Biochemist: The target is a calcineurin-like phosphoesterase domain-containing protein from Bacteroidota, possibly just one domain of it: MKKLNLLFLLAVICFSCSEEKTVKFAVCTDVHQDIIHDAPERLQTFVEHAQKEDVDFIIQLGDFCYPKTQNDGFLNVWNSFSGPKYHVLGNHDMDISSKNESMKYTGMEKSFYSFDECGFHFVVLDPNFFCGGFIFC

The starting binder is a nanobody: QVQLVETGGGLVQAGGSLRLSCATSGFILSAYTTGWYRQAPGKERELVASIFRSGVLAYADSVKGRFTISRDNAKNTISLEMNSLKPDDTAVYYCNIYYYDDDYYSNWGQGTQVTVSS

Predicted structure:
Amino acid sequence: MKKLNLLFLLAVICFSCSEEKTVKFAVCTDVHQDIIHDAPERLQTFVEHAQKEDVDFIIQLGDFCYPKTQNDGFLNVWNSFSGPKYHVLGNHDMDISSKNESMKYTGMEKSFYSFDECGFHFVVLDPNFFCGGFIFC
Amino acid sequence: QVQLVETGGGLVQAGGSLRLSCATSGFILSAYTTGWYRQAPGKERELVASIFRSGVLAYADSVKGRFTISRDNAKNTISLEMNSLKPDDTAVYYCNIYYYDDDYYSNWGQGTQVTVSS
Repeated sequence: MKKLNLLFLLAVICFSCSEEKTVKFAVCTDVHQDIIHDAPERLQTFVEHAQKEDVDFIIQLGDFCYPKTQNDGFLNVWNSFSGPKYHVLGNHDMDISSKNESMKYTGMEKSFYSFDECGFHFVVLDPNFFCGGFIFC
Repeated sequence: QVQLVETGGGLVQAGGSLRLSCATSGFILSAYTTGWYRQAPGKERELVASIFRSGVLAYADSVKGRFTISRDNAKNTISLEMNSLKPDDTAVYYCNIYYYDDDYYSNWGQGTQVTVSS
């Protein structure tokens, strides 16, 4: 009786300890559509694999593409993922445009924001907002 | 020259069904990611369903279990079977491919209107 009750308690405790939050997401950065000619192929492979793996969301960490109509097809590859999609601004996204133009092109409402996925809280920083921690704009 | 022609739209009652078809020409269909998008008046164009080059499928959450995307590579056709239609499905539906020719343009069709009455 005591050994069985202890084993039952251990099973309940172990069962509870094994039920942890998880989140699976795919990350890419520096795709550089306008600089590297194989960028569309790399993005398509990334998005297809993320979709096949049923990740909870995808995020790109900047230097993605210029905000110009020639890149509409490239952006549509990104948008062909059916789940949540997040953007971070890179400094090269703004090589030929303002921050606002780059944000509008990718559909970003803010360059600094947060989101929740699978019980985890994520914060997106704008590295271009920091002009260095000790030099400010 | 790449061309896309959507057909099969119309007026249906809520709970009804429609089958949209996209006739394609000027490219090899299986070489590209393809999909259906929709745009309601005053709203952004949004994904409905995608077929990746490998055959992996993606669906927007709002249509999962109700819509089925398919392609017929021999006939150069992309189809969207829409069941259990809701008034919120009312939009212009576009087929699209991600064409990587020298200019990296995506190609949109003219669209077909779907109207779901309550």

Where does it sit?

Structural biologist: Mainly on two helical stretches of the target, P40 to K52 and D72 to S80. CDR2 covers much of the first, and CDR3 reaches both. Numbering is sequential along each chain, with no antibody scheme. Every structure and binding outcome here is a prediction, without experimental backing.

Biochemist: What do R53→L and Y59→W do to complex formation?

Structural biologist: In CDR2, R53 forms a salt bridge with target E41 and rests against Q44, while Y59 grazes target S82. Complex formation is predicted to be strongly disfavoured, with no reliable pose. Leucine cannot pair with a carboxylate, a plausible cost, though the tryptophan may contribute. The start remains the incumbent, our best design so far.

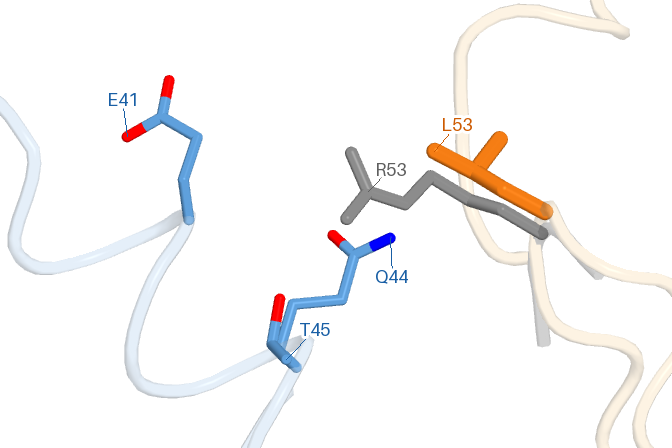
R53→L near target E41, Q44 and T45; close-ups show old side chains in gray, new ones in orange and target residues in blue. Dashes in these pictures mark polar contacts in a single prediction; the text goes by what most predictions agree on, which may be fewer bonds.

Biochemist: Good or bad for binding: S54→I with Y98→F?

Structural biologist: S54, in CDR2, hydrogen-bonds to target E48 through both backbone and side chain. Y98, in CDR3, lies against target N76, V77 and S80. The pair is predicted to be bad. The pose shifts, and although F98 keeps those neighbours, I54 merely leans on E48. Binder R53 gains a salt bridge to E48, but binder S50 loses its bond to the target's S80 backbone. Lost hydrogen bonding may be the cost.

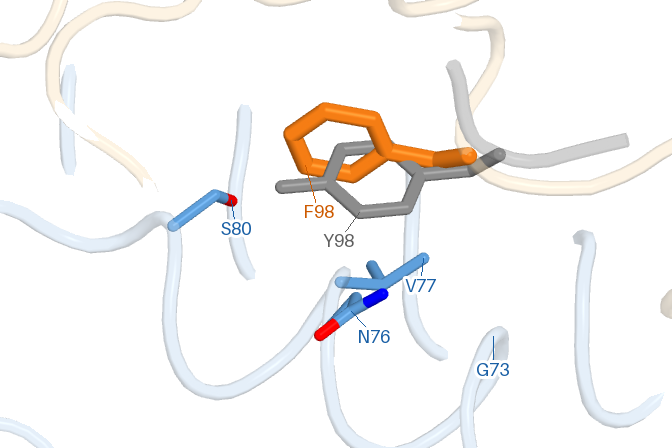
Y98→F beside target G73, N76, V77 and S80.

Biochemist: Do R53→M and G55→N make a better binder?

Structural biologist: R53 again gives up its bridge to target E41, and its CDR2 neighbour G55 only brushes E48. The prediction is a far worse binder, with no dependable placement. Methionine is long but uncharged, which fits a need for charge, though replacing a flexible glycine could also strain the loop.

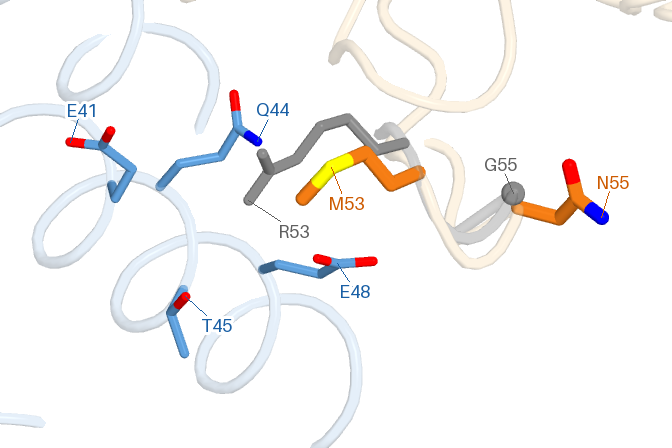
R53→M and G55→N with target E41, Q44, T45 and E48.

Biochemist: How does the complex respond to F52→Y and Y100→R?

Structural biologist: The binder's F52, in CDR2, nestles among target V47, E48, Q51 and S80. Y100, in CDR3, covers target P40 and Q44. Complex formation is predicted to suffer badly, and no convincing pose emerges. An added hydroxyl may crowd the first site, or arginine may replace the second ring poorly; the pair cannot tell us which.

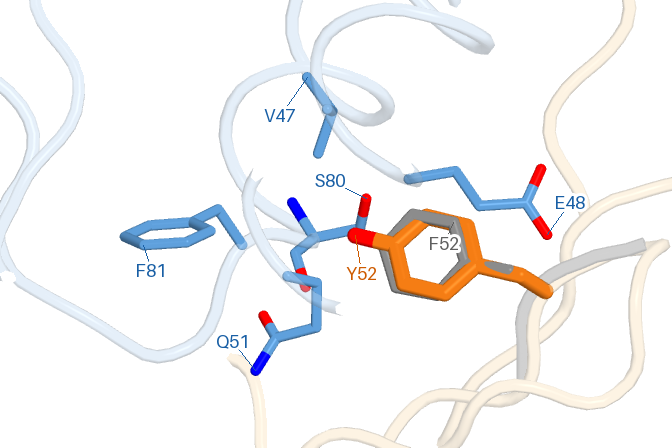
F52→Y laid onto the earlier design's pose, among target V47, E48, Q51, S80 and F81.

Biochemist: Is Y32→L alone good or bad?

Structural biologist: Y32, in CDR1, has no consistent target contact. The mutation is predicted to be neither, and is not kept. Leucine finds no steady partner either. Elsewhere, binder Y98 trades target N76 and S80 for Q44 and G73, while at target N76 the binder loses the S106 hydrogen bond and gains packing from W108. These changes apparently balance out.

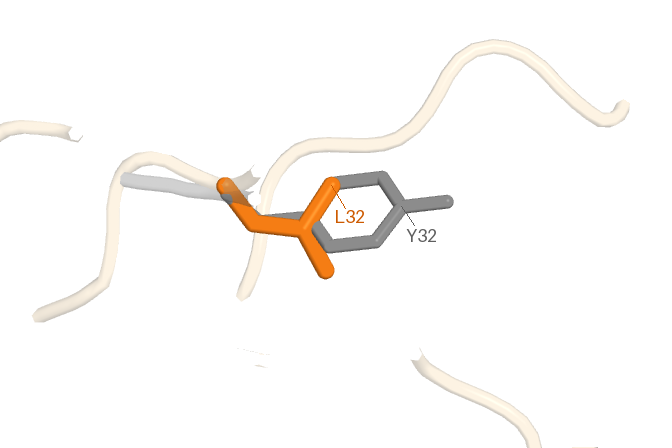
Y32→L, with no target residue close enough to draw.

Biochemist: Is the binder any better with S54→Y and V56→N?

Structural biologist: S54 holds target E48, and V56, also in CDR2, lies across target E48, Q51 and K52. It is predicted to be much worse, without a trustworthy pose. Tyrosine may be too large to reproduce serine's bonding, and asparagine gives up a nonpolar surface suited to the stems of those long side chains.

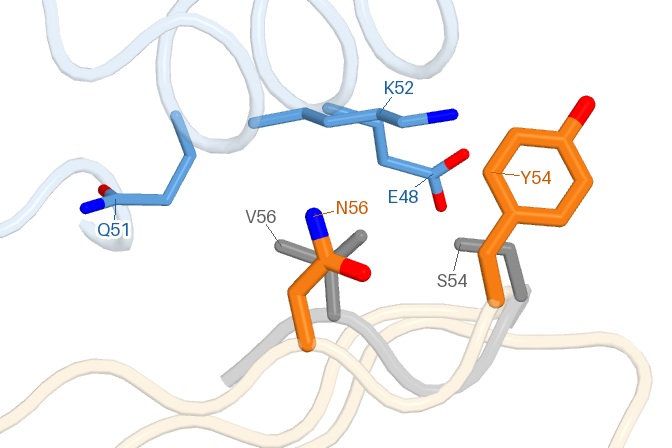
V56→N and S54→Y near target E48, Q51 and K52.

Biochemist: What is the outlook for the complex with T33→D and Y59→Q?

Structural biologist: T33, in CDR1, hydrogen-bonds to target Q44, and Y59 is marginal, beside target S82. Complex formation is predicted to be disfavoured. The nanobody docks differently, with D33 just reaching the target's Q33 and Q59 making a backbone hydrogen bond with target N76. Perhaps a negative charge is unwelcome near the helix carrying E41 and E48.

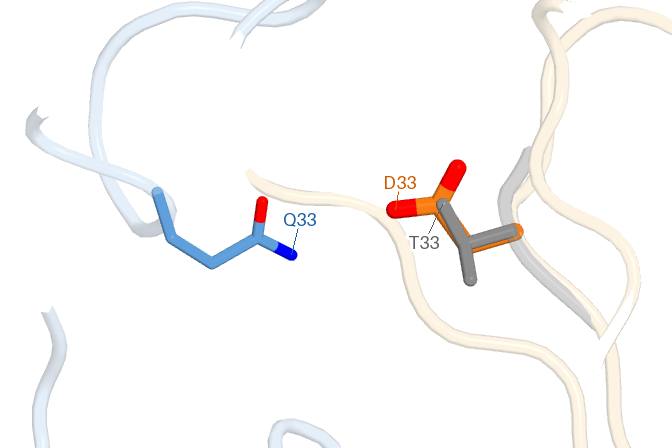
T33→D near target Q33, with the old binder laid onto the new pose.

Biochemist: Good or bad: Y104→F with Y105→G?

Structural biologist: Both are in CDR3, where Y104 has no steady partner and Y105 rests on target Q70. Bad, by prediction, and the pose becomes uncertain. Glycine removes a contacting ring and may loosen the loop, but the lost hydroxyl at 104 could matter too.

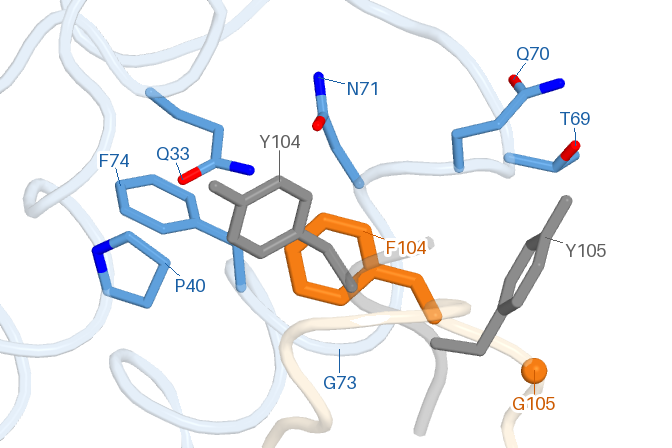
Y104→F and Y105→G with target Q33, P40, T69, Q70, N71, G73 and F74.

Biochemist: Does combining Y32→L with V56→L make a better binder?

Structural biologist: Y32 is still without a steady contact, and V56 spans target E48, Q51 and K52. Yes, it is predicted to, and this becomes the incumbent. L56 sits on Q51 and K52, L32 remains unengaged, and binder Y98 swaps partners as it did with Y32→L alone. Since that mutation was neutral by itself, V56→L probably supplies the gain. Its longer nonpolar side chain may fit the glutamine and lysine stems better.

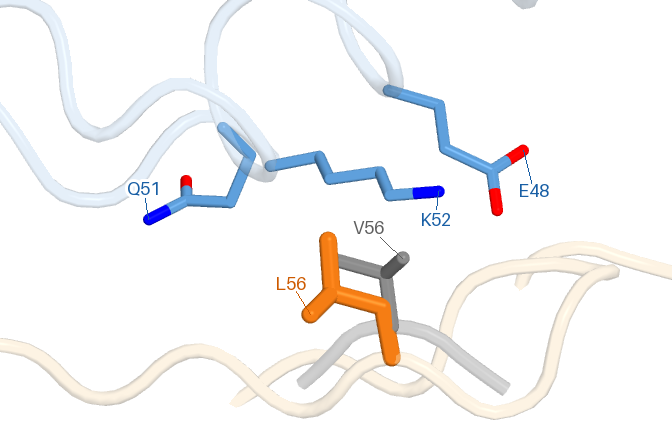
V56→L beside target E48, Q51 and K52.

Biochemist: On that incumbent, how do Y98→D and S106→Y affect complex formation?

Structural biologist: Y98 now contacts target P40, Q44, G73 and V77. S106, also in CDR3, touches target D72 and hydrogen-bonds to N76. Complex formation is predicted to be heavily disfavoured, with no credible pose. Putting a charge in place of a ring on that largely nonpolar patch looks costly, though the tyrosine's share is unknown.

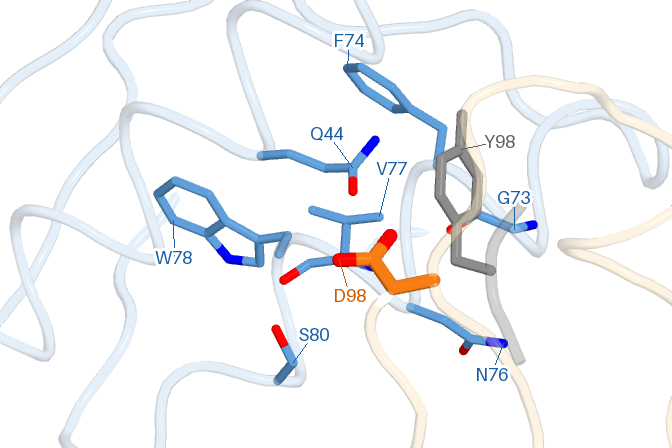
Y98→D laid onto the earlier design's pose, near target Q44, G73, F74, N76, V77, W78 and S80.

Biochemist: Are T33→I and D102→G good or bad for binding?

Structural biologist: T33 has its hydrogen bond to target Q44, while D102, in CDR3, has no regular partner. They are predicted to be good, and both carry forward. The pose shifts: I33 meets target S80, and binder L32 now settles on target P40, E41 and Q44. Some contacts go, including binder S50's bond to S80. G102 makes no steady contact. Isoleucine may reseat CDR1, but glycine could help by removing charge or freeing CDR3.

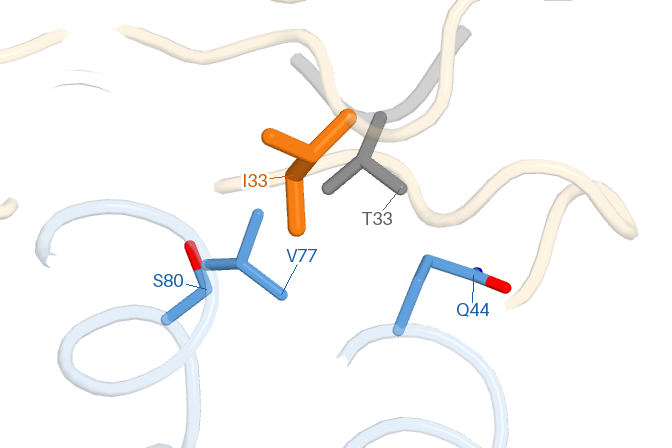
T33→I with target Q44, V77 and S80.

Biochemist: Do S54→N and Y98→N improve that binder?

Structural biologist: S54 still bonds to target E48, and Y98 now lies on target P40, G73, F74 and V77. No, a far worse binder is predicted, and it cannot be placed reliably. Like aspartate, asparagine probably covers that nonpolar patch poorly. At 54, even a polar replacement may miss serine's geometry.

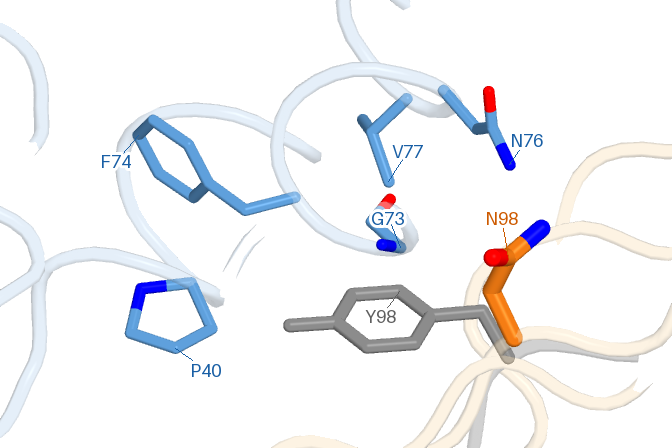
Y98→N near target P40, G73, F74, N76 and V77.

Biochemist: What happens to the complex with R53→H and S54→Y?

Structural biologist: These residues hold the target's glutamates, R53 pairing with E41 and S54 with E48. Complex formation is predicted to be disfavoured. H53 only skims Q44 and E48, and Y54 rests on E48 without hydrogen bonding. Histidine is shorter than arginine and mostly neutral, so losing both polar anchors is the likely cause.

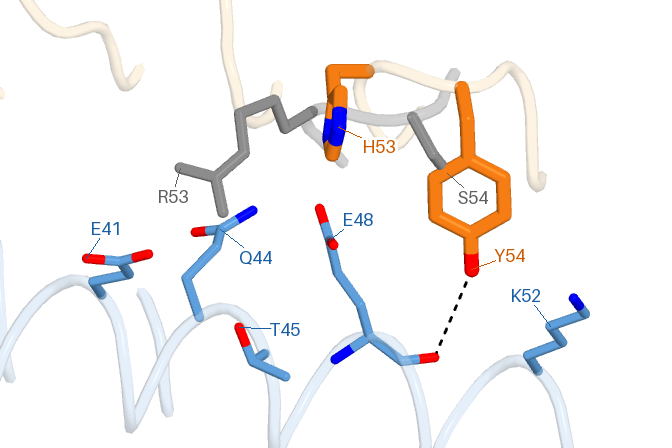
R53→H and S54→Y with target E41, Q44, T45, E48 and K52.

Biochemist: Good or bad: L32→V with R53→H?

Structural biologist: L32 covers target P40, E41 and Q44, with a backbone hydrogen bond to Q44, and R53 bridges to E41. Very bad, the prediction says, with no settled pose. Valine may fall short of leucine's reach just as histidine removes the charge pairing, weakening the hold around E41 from both sides.

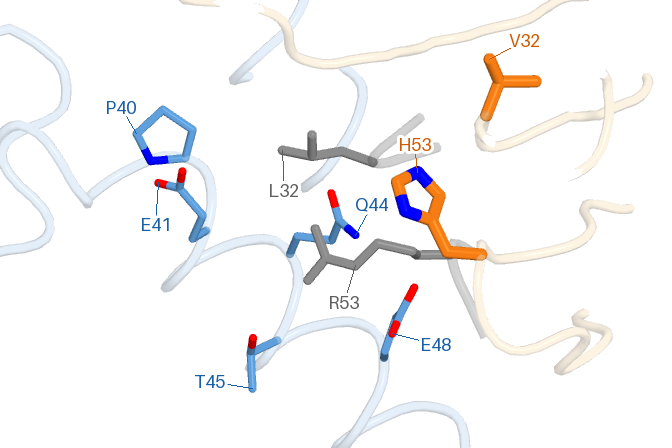
R53→H and L32→V near target P40, E41, Q44, T45 and E48.

Biochemist: Does S106→F make a better binder?

Structural biologist: In the incumbent, S106 makes only glancing contact with target G73 and N76. Yes, a better one is predicted, and it takes over as incumbent. F106 lies against target D72, G73 and N76, and the binder's framework Y37 gains a hydrogen bond to N76. The ring probably covers helix surface left open by glycine's lack of a side chain. That suggests the earlier S106→Y design suffered mainly from Y98→D, although the hydroxyl and the surroundings differ.

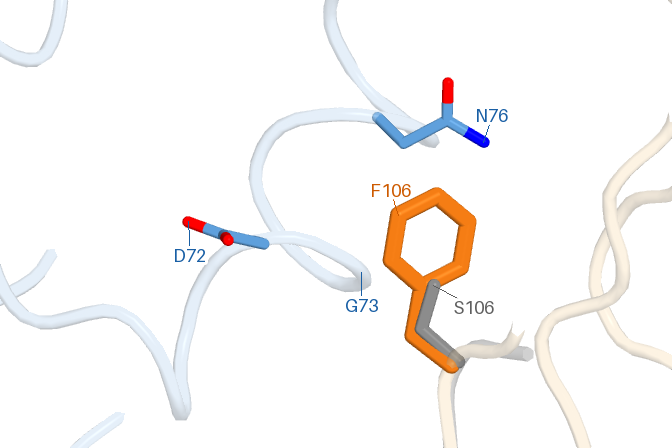
S106→F beside target D72, G73 and N76.

Biochemist: And how does I33→P affect complex formation?

Structural biologist: I33 sits against target S80. Complex formation is predicted to be strongly disfavoured. The pose moves, P33 scarcely reaches target Q44, and binder L32 loses its packing on P40 and E41 and its backbone bond to Q44. Proline restricts the backbone and lacks an amide hydrogen, so it probably distorts this part of CDR1.

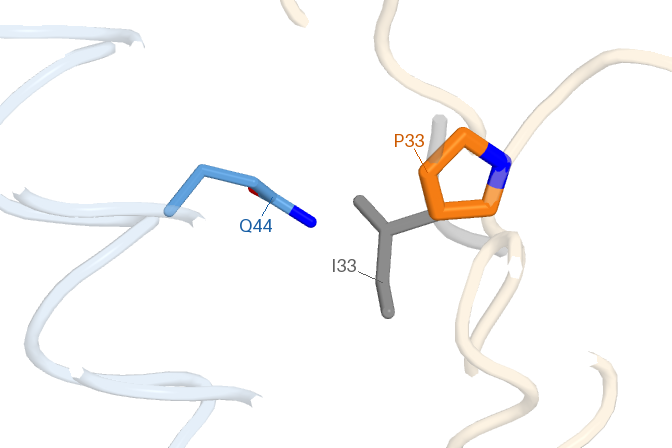
I33→P near target Q44, with the old binder laid onto the new pose.

Biochemist: Which design is best overall?

Structural biologist: The one carrying Y32→L, T33→I, V56→L, D102→G and S106→F. It is predicted to bind far better than the start, with a confidently modelled interface: QVQLVETGGGLVQAGGSLRLSCATSGFILSALITGWYRQAPGKERELVASIFRSGLLAYADSVKGRFTISRDNAKNTISLEMNSLKPDDTAVYYCNIYYYDGDYYFNWGQGTQVTVSS

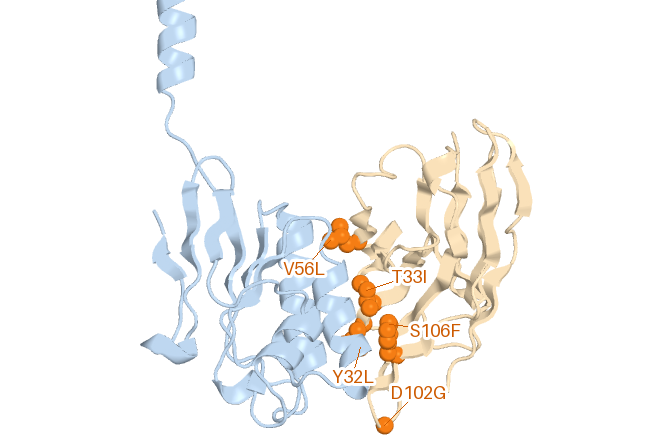
The final complex, with the target pale blue, the binder pale orange and side chains that differ from the start as orange spheres.

Biochemist: So what does this target want from a binder?

Structural biologist: The predictions favour polar anchors for its glutamates, surrounded by nonpolar packing. In CDR2, that means arginine at 53 for target E41, serine at 54 for E48, phenylalanine at 52 against V47 and Q51, and leucine at 56 on Q51 and K52. In CDR1, they favour leucine at 32 over target P40, E41 and Q44, with isoleucine at 33 against S80. In CDR3, they favour tyrosine at 98 on the target's P40, G73, F74 and V77 patch, and phenylalanine at 106 over G73. Binder Y104 and Y37 add hydrogen bonds to target E41 and N76, respectively.

They argue most directly against proline at 33. Losing the charge at 53, enlarging 54, or putting a small polar residue at 56 or 98 also looks unfavourable, though those mutations all come in pairs, so their individual costs remain inferences.